User: The target is a tyrosine specific protein phosphatases domain-containing protein from Tetragenococcus.

Target sequence: MATTYNLRGHPIDKDMKAIALSHPEALDYEPLPNSVLISYAGYDRGQMATPMPDNVKNRYKAVLELPVDDIEQKSGKIREMFDRLYPDSNYHIFDEDDYEKTRNFIENHKDSHFVVHCDAGVSRSSATALAITKELAPEDYQKLLDLGIYFPNVLIYSYLVEGKFNDKLYKKYSKQLHPWGI

Starting minibinder: MTLREHARQHVRRNLLTPSQATDAAFRFAGWAVAANDDDTEEGARRALEQARDGAREGLEEMRRERQ

Predicted complex (target, then binder):
């Protein structure tokens, strides 16, 4: 199978256990047989703000849809500043129910390739692709990091790797996953 | 490399829209504040200002390159 490139000019390795794509990249991506999709979009009144069309979803053996906004902070000053700037926002942060759905989906499809997308392809999807790779194909984890385009959502990553999220884990994984911020 | 520069490069490497760049700035600021134990009004304001300035610069560079 030939190496393909995403719309951002970075290589896509279809043989990876998990990959992260942007929304427009996912529209055009032709998966390998035995692939499943995890689809992140923003929350809109209980549903996906920008769901993938059926013809895209039909390329996959199974699809998990997660109407989850790309928000990590449940409290603290950055959360407060966000709320001051966007006071009327009705958003949904990845929670334990989302974790249980995602955990079950991964368990049911461990032998599949995981295609994970969100809007920009760098935060929600990268957290999920990295967590899946860490569990199911750890020999390839550093290869994903070395691409230099995975900037994972720390809350989602913490949930998937640890089974929970809290302020201690937020600090831990903010440092570990984003060391340039120190 | 500074928080501002990382935000600038992130926007460019991933071809972020203005909305996506704004969201990224909040995440970058959150990571910096958490990593440095700087969760105060002044610390958060400074981090967010740096991340948003970098994101804005990245967006502007992309806009100029398309002209």
């Amino acid at each position: 199978m030939a190496t393909t490139y995403n719309l951002r000019g970075h290589p896509i390795d279809k043989d990876m256990k998990a990959i992260a794509l942007s929304h427009p990249e996912a529209l055009d991506y032709e998966p390998l047989p035995n692939s499943v999709l995890i689809s992140y979009a923003g929350y809109d009144r209980g549903q996906m703000a920008t769901p993938m069309p059926d013809n895209v979803k039909n390329r996959y053996k199974a699809v998990l849809e997660l109407p989850v906004d790309d928000i990590e902070q449940k409290s603290g000053k950055i959360r407060e500043m966000f709320d001051r700037l966007y006071p009327d926002s009705n958003y949904h942060i990845f929670d334990e129910d989302d974790y249980e759905k995602t955990r079950n989906f991964i368990e049911n499809h461990k032998d599949s390739h995981f295609v994970v997308h969100c809007d920009a392809g760098v935060s929600r999807s990268s957290a999920t692709a990295l967590a899946i790779t860490k569990e199911l194909a750890p020999e390839d984890y550093q290869k994903l990091l070395d691409l230099g385009i995975y900037f994972p959502n720390v809350l989602i990553y913490s949930y998937l790797v640890e089974g929970k999220f809290n302020d201690k884990l937020y600090k831990k994984y903010s440092k570990q996953l984003h060391p340039w911020g120190i | 490399m500074t928080l501002r520069e990382h935000a600038r490069q992130h926007v460019r490497r991933n071809l972020l829209t203005p909305s996506q760049a704004t969201d990224a700035a909040f995440r970058f600021a959150g990571w910096a504040v958490a990593a440095n134990d700087d969760d105060t009004e002044e610390g958060a304001r400074r981090a967010l200002e740096q991340a948003r300035d970098g994101a804005r610069e990245g967006l502007e560079e992309m806009r100029r390159e398309r002209q």

Reply: All structures and outcomes discussed here come from computation, with nothing measured experimentally.

User: What happens with methionine in place of the binder's Phe26, isoleucine in place of Arg27 and tyrosine in place of Leu48?

Reply: This candidate is predicted to destabilize the complex greatly. In the second helix, Arg27 forms a salt bridge with the target's Asp70 and a hydrogen bond to Ser123, and isoleucine can make neither. Met26 still meets the target's Phe82 and Tyr86 but loses Leu85. Tyr48 adds contacts with that same patch, apparently too little to compensate. The starting design remains the incumbent.

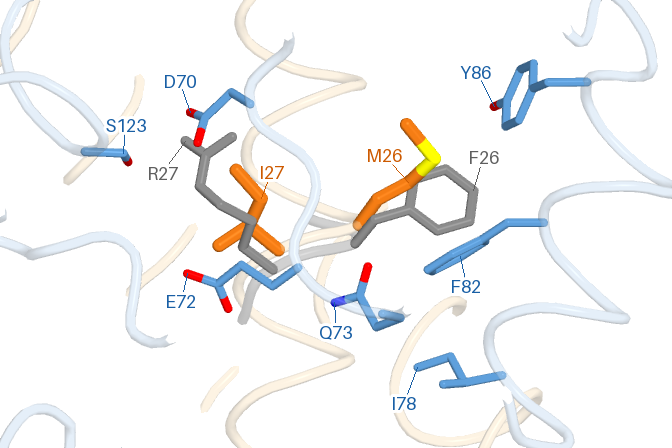
Methionine in place of Phe26 and isoleucine in place of Arg27 near the target's Asp70, Phe82, Tyr86 and Ser123, with old side chains gray, new ones orange and target residues blue. In every panel, a dashed line is a polar contact in that particular model; the description keeps to bonds found in a majority of the models.

User: What about lysine in place of Arg27, glutamine in place of Gly30 and glutamate in place of Asp39?

Reply: It ranks far worse. Lys27 keeps the salt bridge and hydrogen bond but no longer lies against the target's Glu72. Gln30 touches the target's Ile78 and lacks glycine's backbone hydrogen bond to Tyr170, perhaps because a side chain crowds this spot. Glu39 trades the target's Lys77 for Lys171. No single substitution can be blamed.

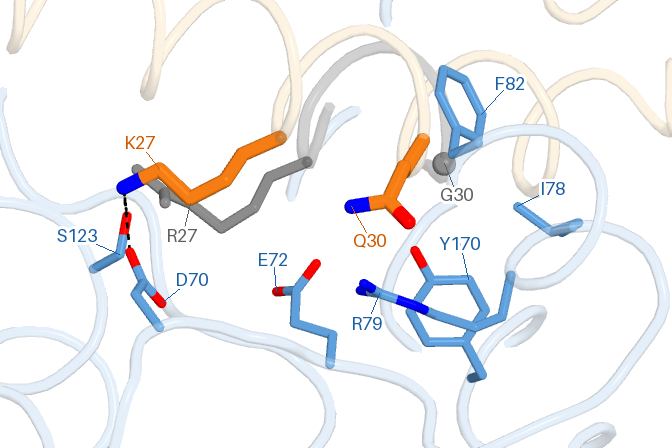
Lysine in place of Arg27 and glutamine in place of Gly30, with the target's Asp70, Glu72, Ile78, Ser123 and Tyr170.

User: And arginine in place of His6, alone?

Reply: That is computed to be favorable, and the candidate becomes the incumbent. Both residues rest on the target's Trp180 from the binder's first helix. Arginine's flat, charged tip can suit an aromatic ring, but no new contact appears to explain the gain.

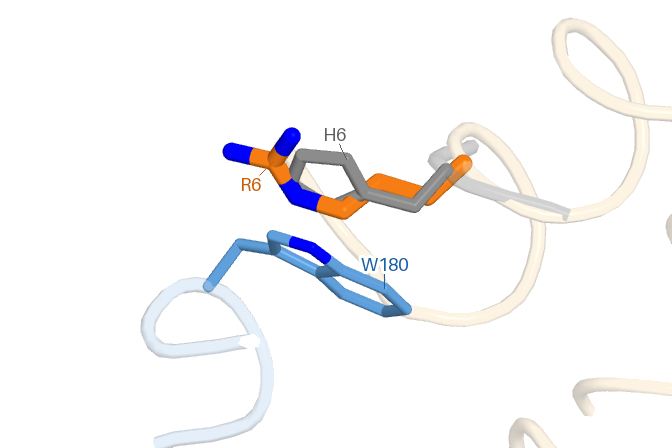
Arginine in place of His6, beside the target's Trp180.

User: How about proline in place of Arg6, arginine in place of Leu15 and valine in place of Ala32?

Reply: The combination is predicted to be tolerated, with no real gain, so the incumbent stays. Pro6 still meets the target's Trp180. In the loop, Arg15 sits against the target's Arg8, which leucine only grazes, and Val32 reaches the target's Gly181. These added contacts may be unimportant, or may offset the cost of proline in a helix.

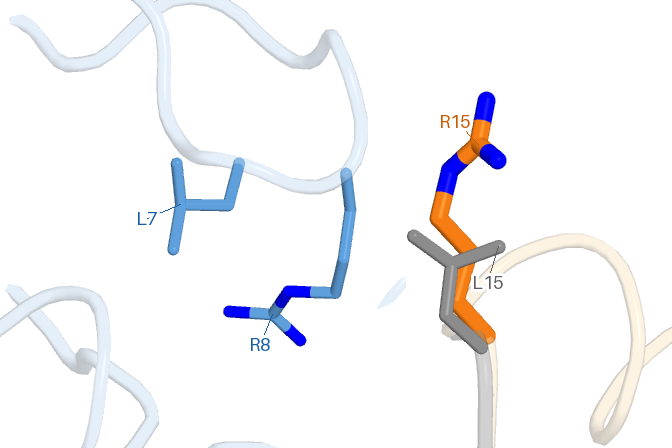
Arginine in place of Leu15, near the target's Leu7 and Arg8.

User: What does glutamate in place of Asp39 do by itself?

Reply: It is expected to leave affinity essentially unchanged, and Asp39 is retained. Either acid in this loop lies against the target's Lys77 and hydrogen-bonds to its backbone, so the extra length seems to matter little.

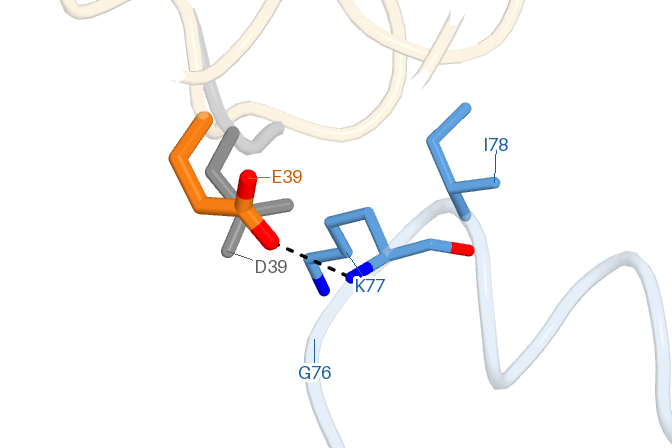
Glutamate in place of Asp39, with the target's Gly76, Lys77 and Ile78.

User: How does a candidate fare with tyrosine in place of His10, isoleucine in place of Ala32 and alanine in place of Val33?

Reply: It is computed to be unfavorable. Tyr10 preserves histidine's contacts with the target's Val122 and Phe151, and Ile32 reaches Gly181. Ala33, however, gives up valine's hydrophobic contact with the target's Ile78, and the binder's Gln20 loses its hydrogen bond to the target's Asp119. Either loss could contribute.

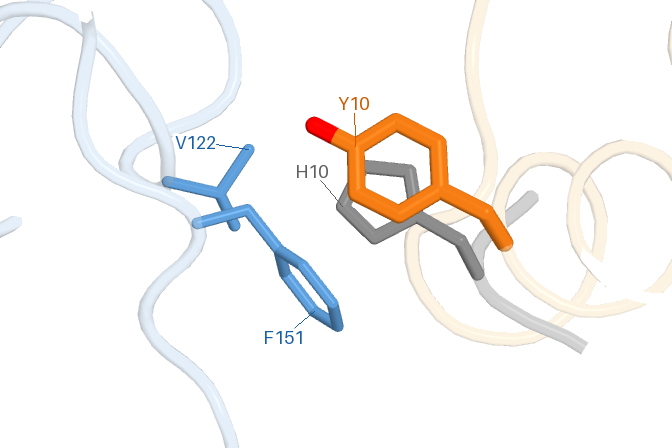
Tyrosine in place of His10, beside the target's Val122 and Phe151.

User: Suppose we take valine in place of Arg6, isoleucine in place of Phe26 and asparagine in place of Thr40?

Reply: That is predicted to be severely damaging. No reliable bound arrangement emerges, so there are no new contacts to interpret. In the incumbent, Arg6 meets the target's Trp180, Phe26 covers Phe82, Leu85 and Tyr86, and Thr40 only brushes Lys77. Valine and isoleucine branch near the backbone and suit helices less well, but the cause is uncertain.

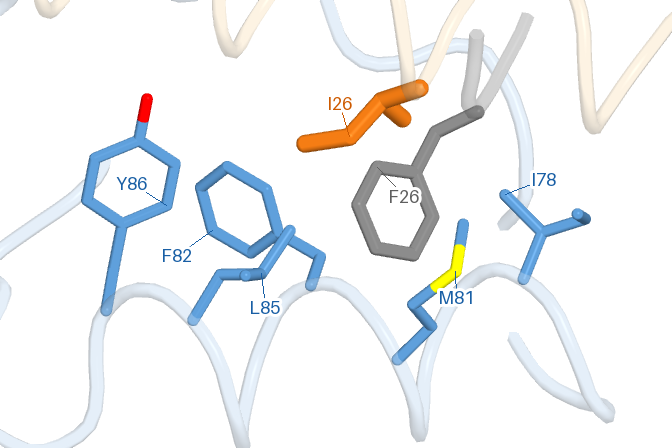
Isoleucine in place of Phe26, with the target's Phe82, Leu85 and Tyr86.

User: What about methionine in place of His10, tryptophan in place of Ala35 and tyrosine in place of Asp39?

Reply: Together they are expected to reduce affinity sharply. Trp35 spreads over the target's Lys175, Pro179 and Trp180, where alanine hardly touches anything. But Met10 loses the target's Val122, and Tyr39 leaves Lys77 for Lys171, whose salt bridge with the binder's Asp37 disappears. The added bulk may displace more useful interactions.

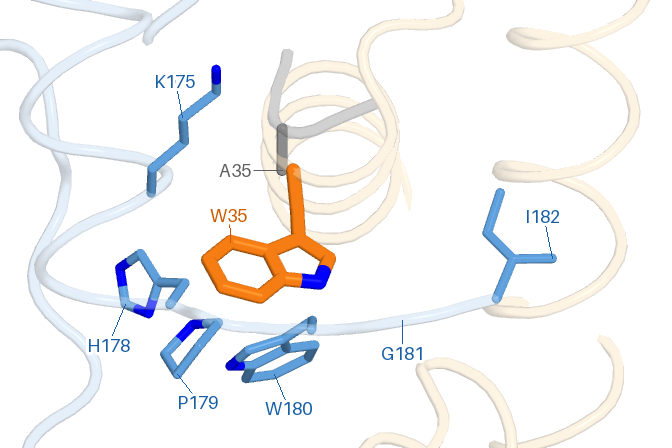
Tryptophan in place of Ala35, near the target's Lys175, Pro179 and Trp180.

User: And isoleucine in place of Arg27, with nothing else changed?

Reply: The candidate ranks worse. Isoleucine still touches the target's Asp70, but the salt bridge, the hydrogen bond to Ser123 and the contact with Glu72 all go. This isolated substitution suggests that the acidic patch prefers a long, positively charged partner to a hydrophobic one.

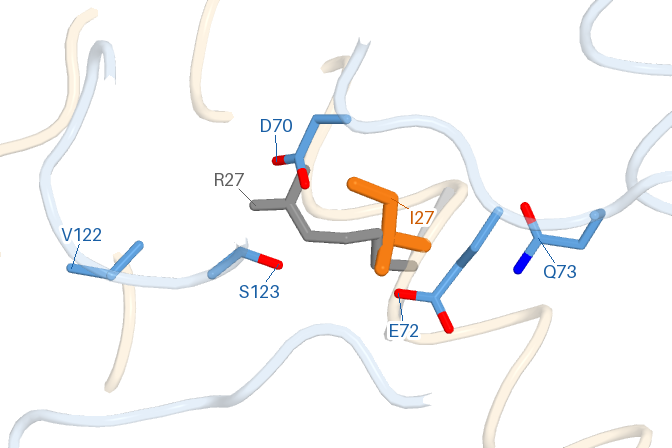
Isoleucine in place of Arg27, with the target's Asp70, Glu72 and Ser123.

User: What comes of phenylalanine in place of Asn14, serine in place of Asp23 and aspartate in place of Glu41?

Reply: These are predicted to stabilize the complex, and all are carried into the new incumbent. Phe14 gives up asparagine's hydrogen bond to the target's Arg8 and nestles against the hydrophobic Val122, Ile149 and Phe151. Ser23 hydrogen-bonds to the backbone of the target's Asp70, where aspartate has no stable contact and may be repelled. In the third helix, Asp41 swaps a salt bridge with the target's Arg84 for one with Lys77, though it stays near the like-charged Glu80. This candidate cannot separate their contributions.

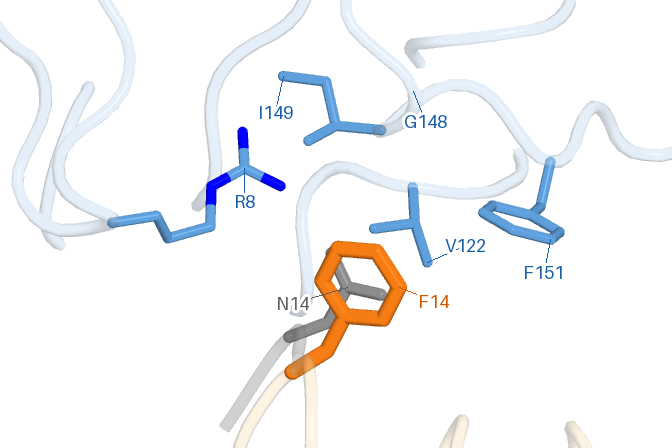
Phenylalanine in place of Asn14, among the target's Arg8, Val122, Ile149 and Phe151.

User: Does glutamine in place of Asn36 matter?

Reply: It is computed to be neutral, so Asn36 stays. Both amides only skim the target's Ile182 from the end of the binder's second helix, which probably leaves little to gain or lose.

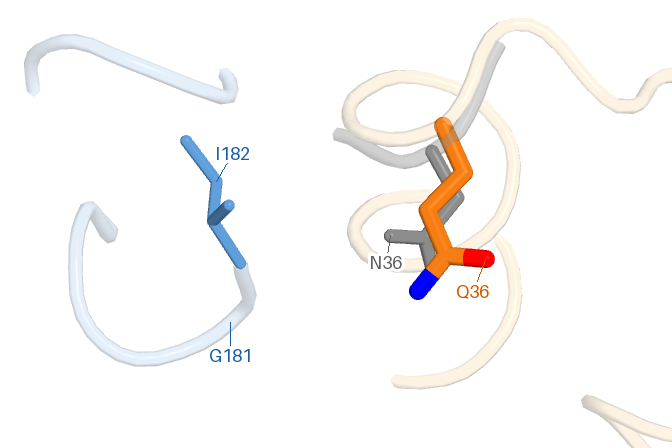
Glutamine in place of Asn36, near the target's Gly181 and Ile182.

User: How about glutamine in place of Arg6, arginine in place of Ala34 and glutamate in place of Asp39?

Reply: A reduction in affinity is expected. Each keeps its target partner: Gln6 has Trp180, Arg34 has Tyr170 and Glu39 has Lys77. Elsewhere, Ser23 loses its hydrogen bond and Ala44 slips off the target's Ile78. Since Glu39 alone is neutral in an earlier incumbent, the other substitutions are likelier causes. Arg34, for instance, brings positive charge near the target's lysines.

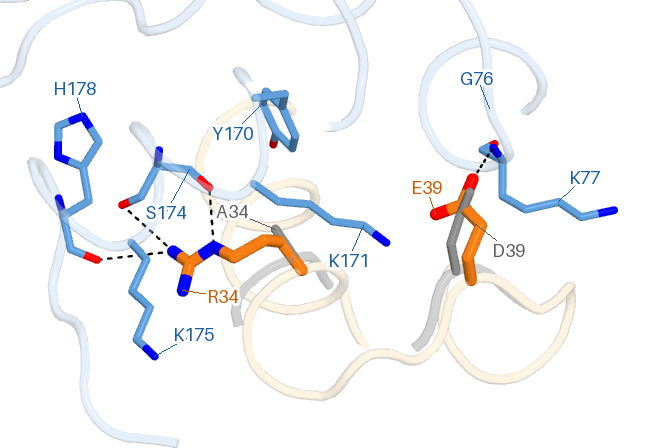
Arginine in place of Ala34 and glutamate in place of Asp39, with the target's Lys77, Tyr170, Lys171 and Lys175.

User: What happens with threonine in place of Arg13, valine in place of Phe26 and glutamine in place of Asp41?

Reply: The set is computed to be highly unfavorable. Thr13 contacts the target's Arg8 and abandons arginine's hydrogen bond to the Gly148 backbone. The smaller Val26 keeps the target's Phe82 but loses Tyr86, and uncharged Gln41 forfeits the salt bridge with Lys77. Losses across all three helices plausibly add up.

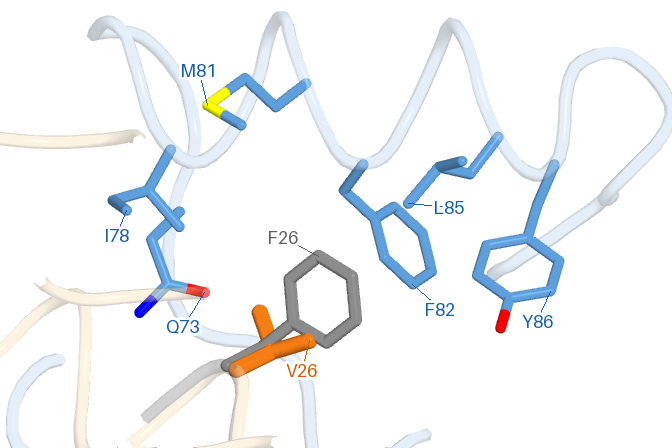
Valine in place of Phe26, near the target's Phe82, Leu85 and Tyr86.

User: And valine in place of Phe14?

Reply: This is predicted to be damaging. Valine still touches the target's Val122 and Ile149 but not Phe151, and the binder's Ser23 also loses its hydrogen bond. Hydrophobic character alone seems insufficient here, and the ring's reach probably matters.

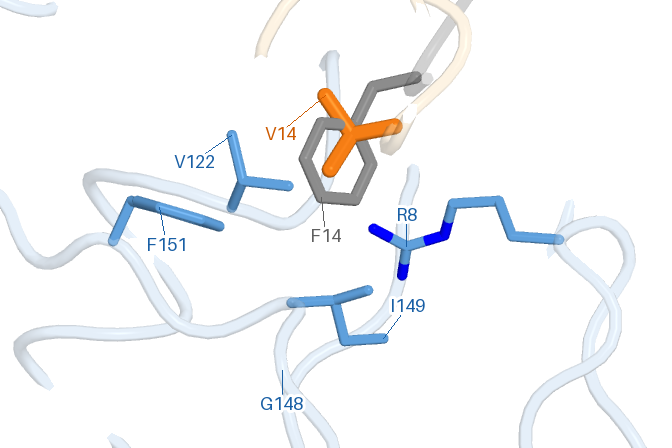
Valine in place of Phe14, with the target's Val122, Ile149 and Phe151.

User: What about isoleucine in place of Leu16, serine in place of Thr22 and serine in place of Ala35?

Reply: It ranks far below the incumbent. Ile16, like leucine, only grazes the target's Ala120. Ser22, lacking threonine's methyl group, nearly loses the target's Tyr86, and Ser35 has no lasting contact where alanine has faint ones. The binder's Arg27 also switches its salt bridge from the target's Asp70 to Glu72. That may contribute, but the contacts do not fully explain so large a drop.

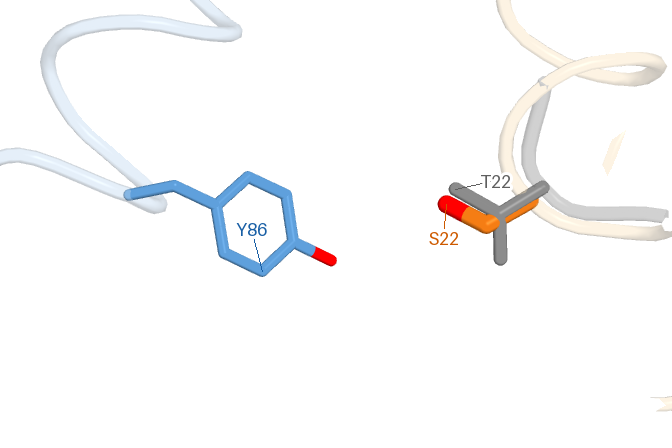
Serine in place of Thr22, beside the target's Tyr86.

User: How do methionine in place of Phe28, serine in place of Ala32 and proline in place of Asp41 fare?

Reply: They are predicted to be tolerated without improving on the incumbent, which stays. Met28 takes over the contact with the target's Trp180, and neither residue at position 32 engages the target consistently. Pro41 still lies against the target's Lys77, dropping both the salt bridge and the like charge near Glu80, effects that might cancel.

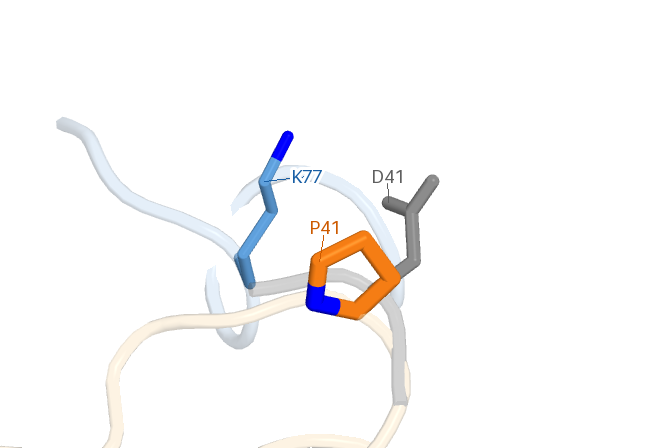
Proline in place of Asp41, beside the target's Lys77.

User: Which design is best overall, and what does this target want from a binder?

Reply: The best carries arginine in place of His6, phenylalanine in place of Asn14, serine in place of Asp23 and aspartate in place of Glu41. It ranks far better than the starting design, with a confidently predicted interface.

Its sequence: MTLRERARQHVRRFLLTPSQATSAAFRFAGWAVAANDDDTDEGARRALEQARDGAREGLEEMRRERQ

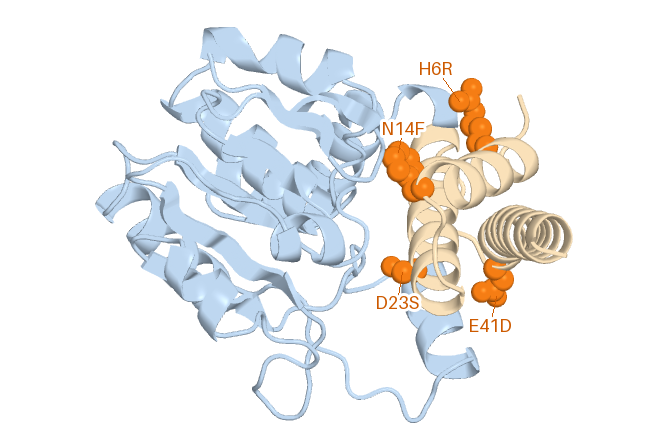
The whole final complex, with the target pale blue, the binder pale orange and side chains that differ from the start as orange spheres.

From single substitutions, the predictions favor arginine over histidine at binder position 6, against the target's Trp180, and over isoleucine at 27, against Asp70, Glu72 and Ser123. At 14 they favor an aromatic ring spanning the target's Val122, Ile149 and Phe151.

Less directly, they favor keeping Phe26 on the target's Phe82 and Tyr86, since every candidate replacing it ranks far worse, though always with other substitutions. Similar indirect evidence supports tiny Gly30 and Ala34 beside the target's Tyr170, hydrophobic Val33 on Ile78, a small hydrogen-bonding residue at 23 and either acid at 39 by the target's Lys77. The binder's Trp31 contacts the target's Glu72, Val154, His178 and Trp180 and looks central, but is never varied.

Binder positions 15, 28, 32, 36 and 41 appear more forgiving. The predictions argue against shrinking Phe14 or Phe26, removing the charge at 27, or adding bulk that costs existing polar interactions.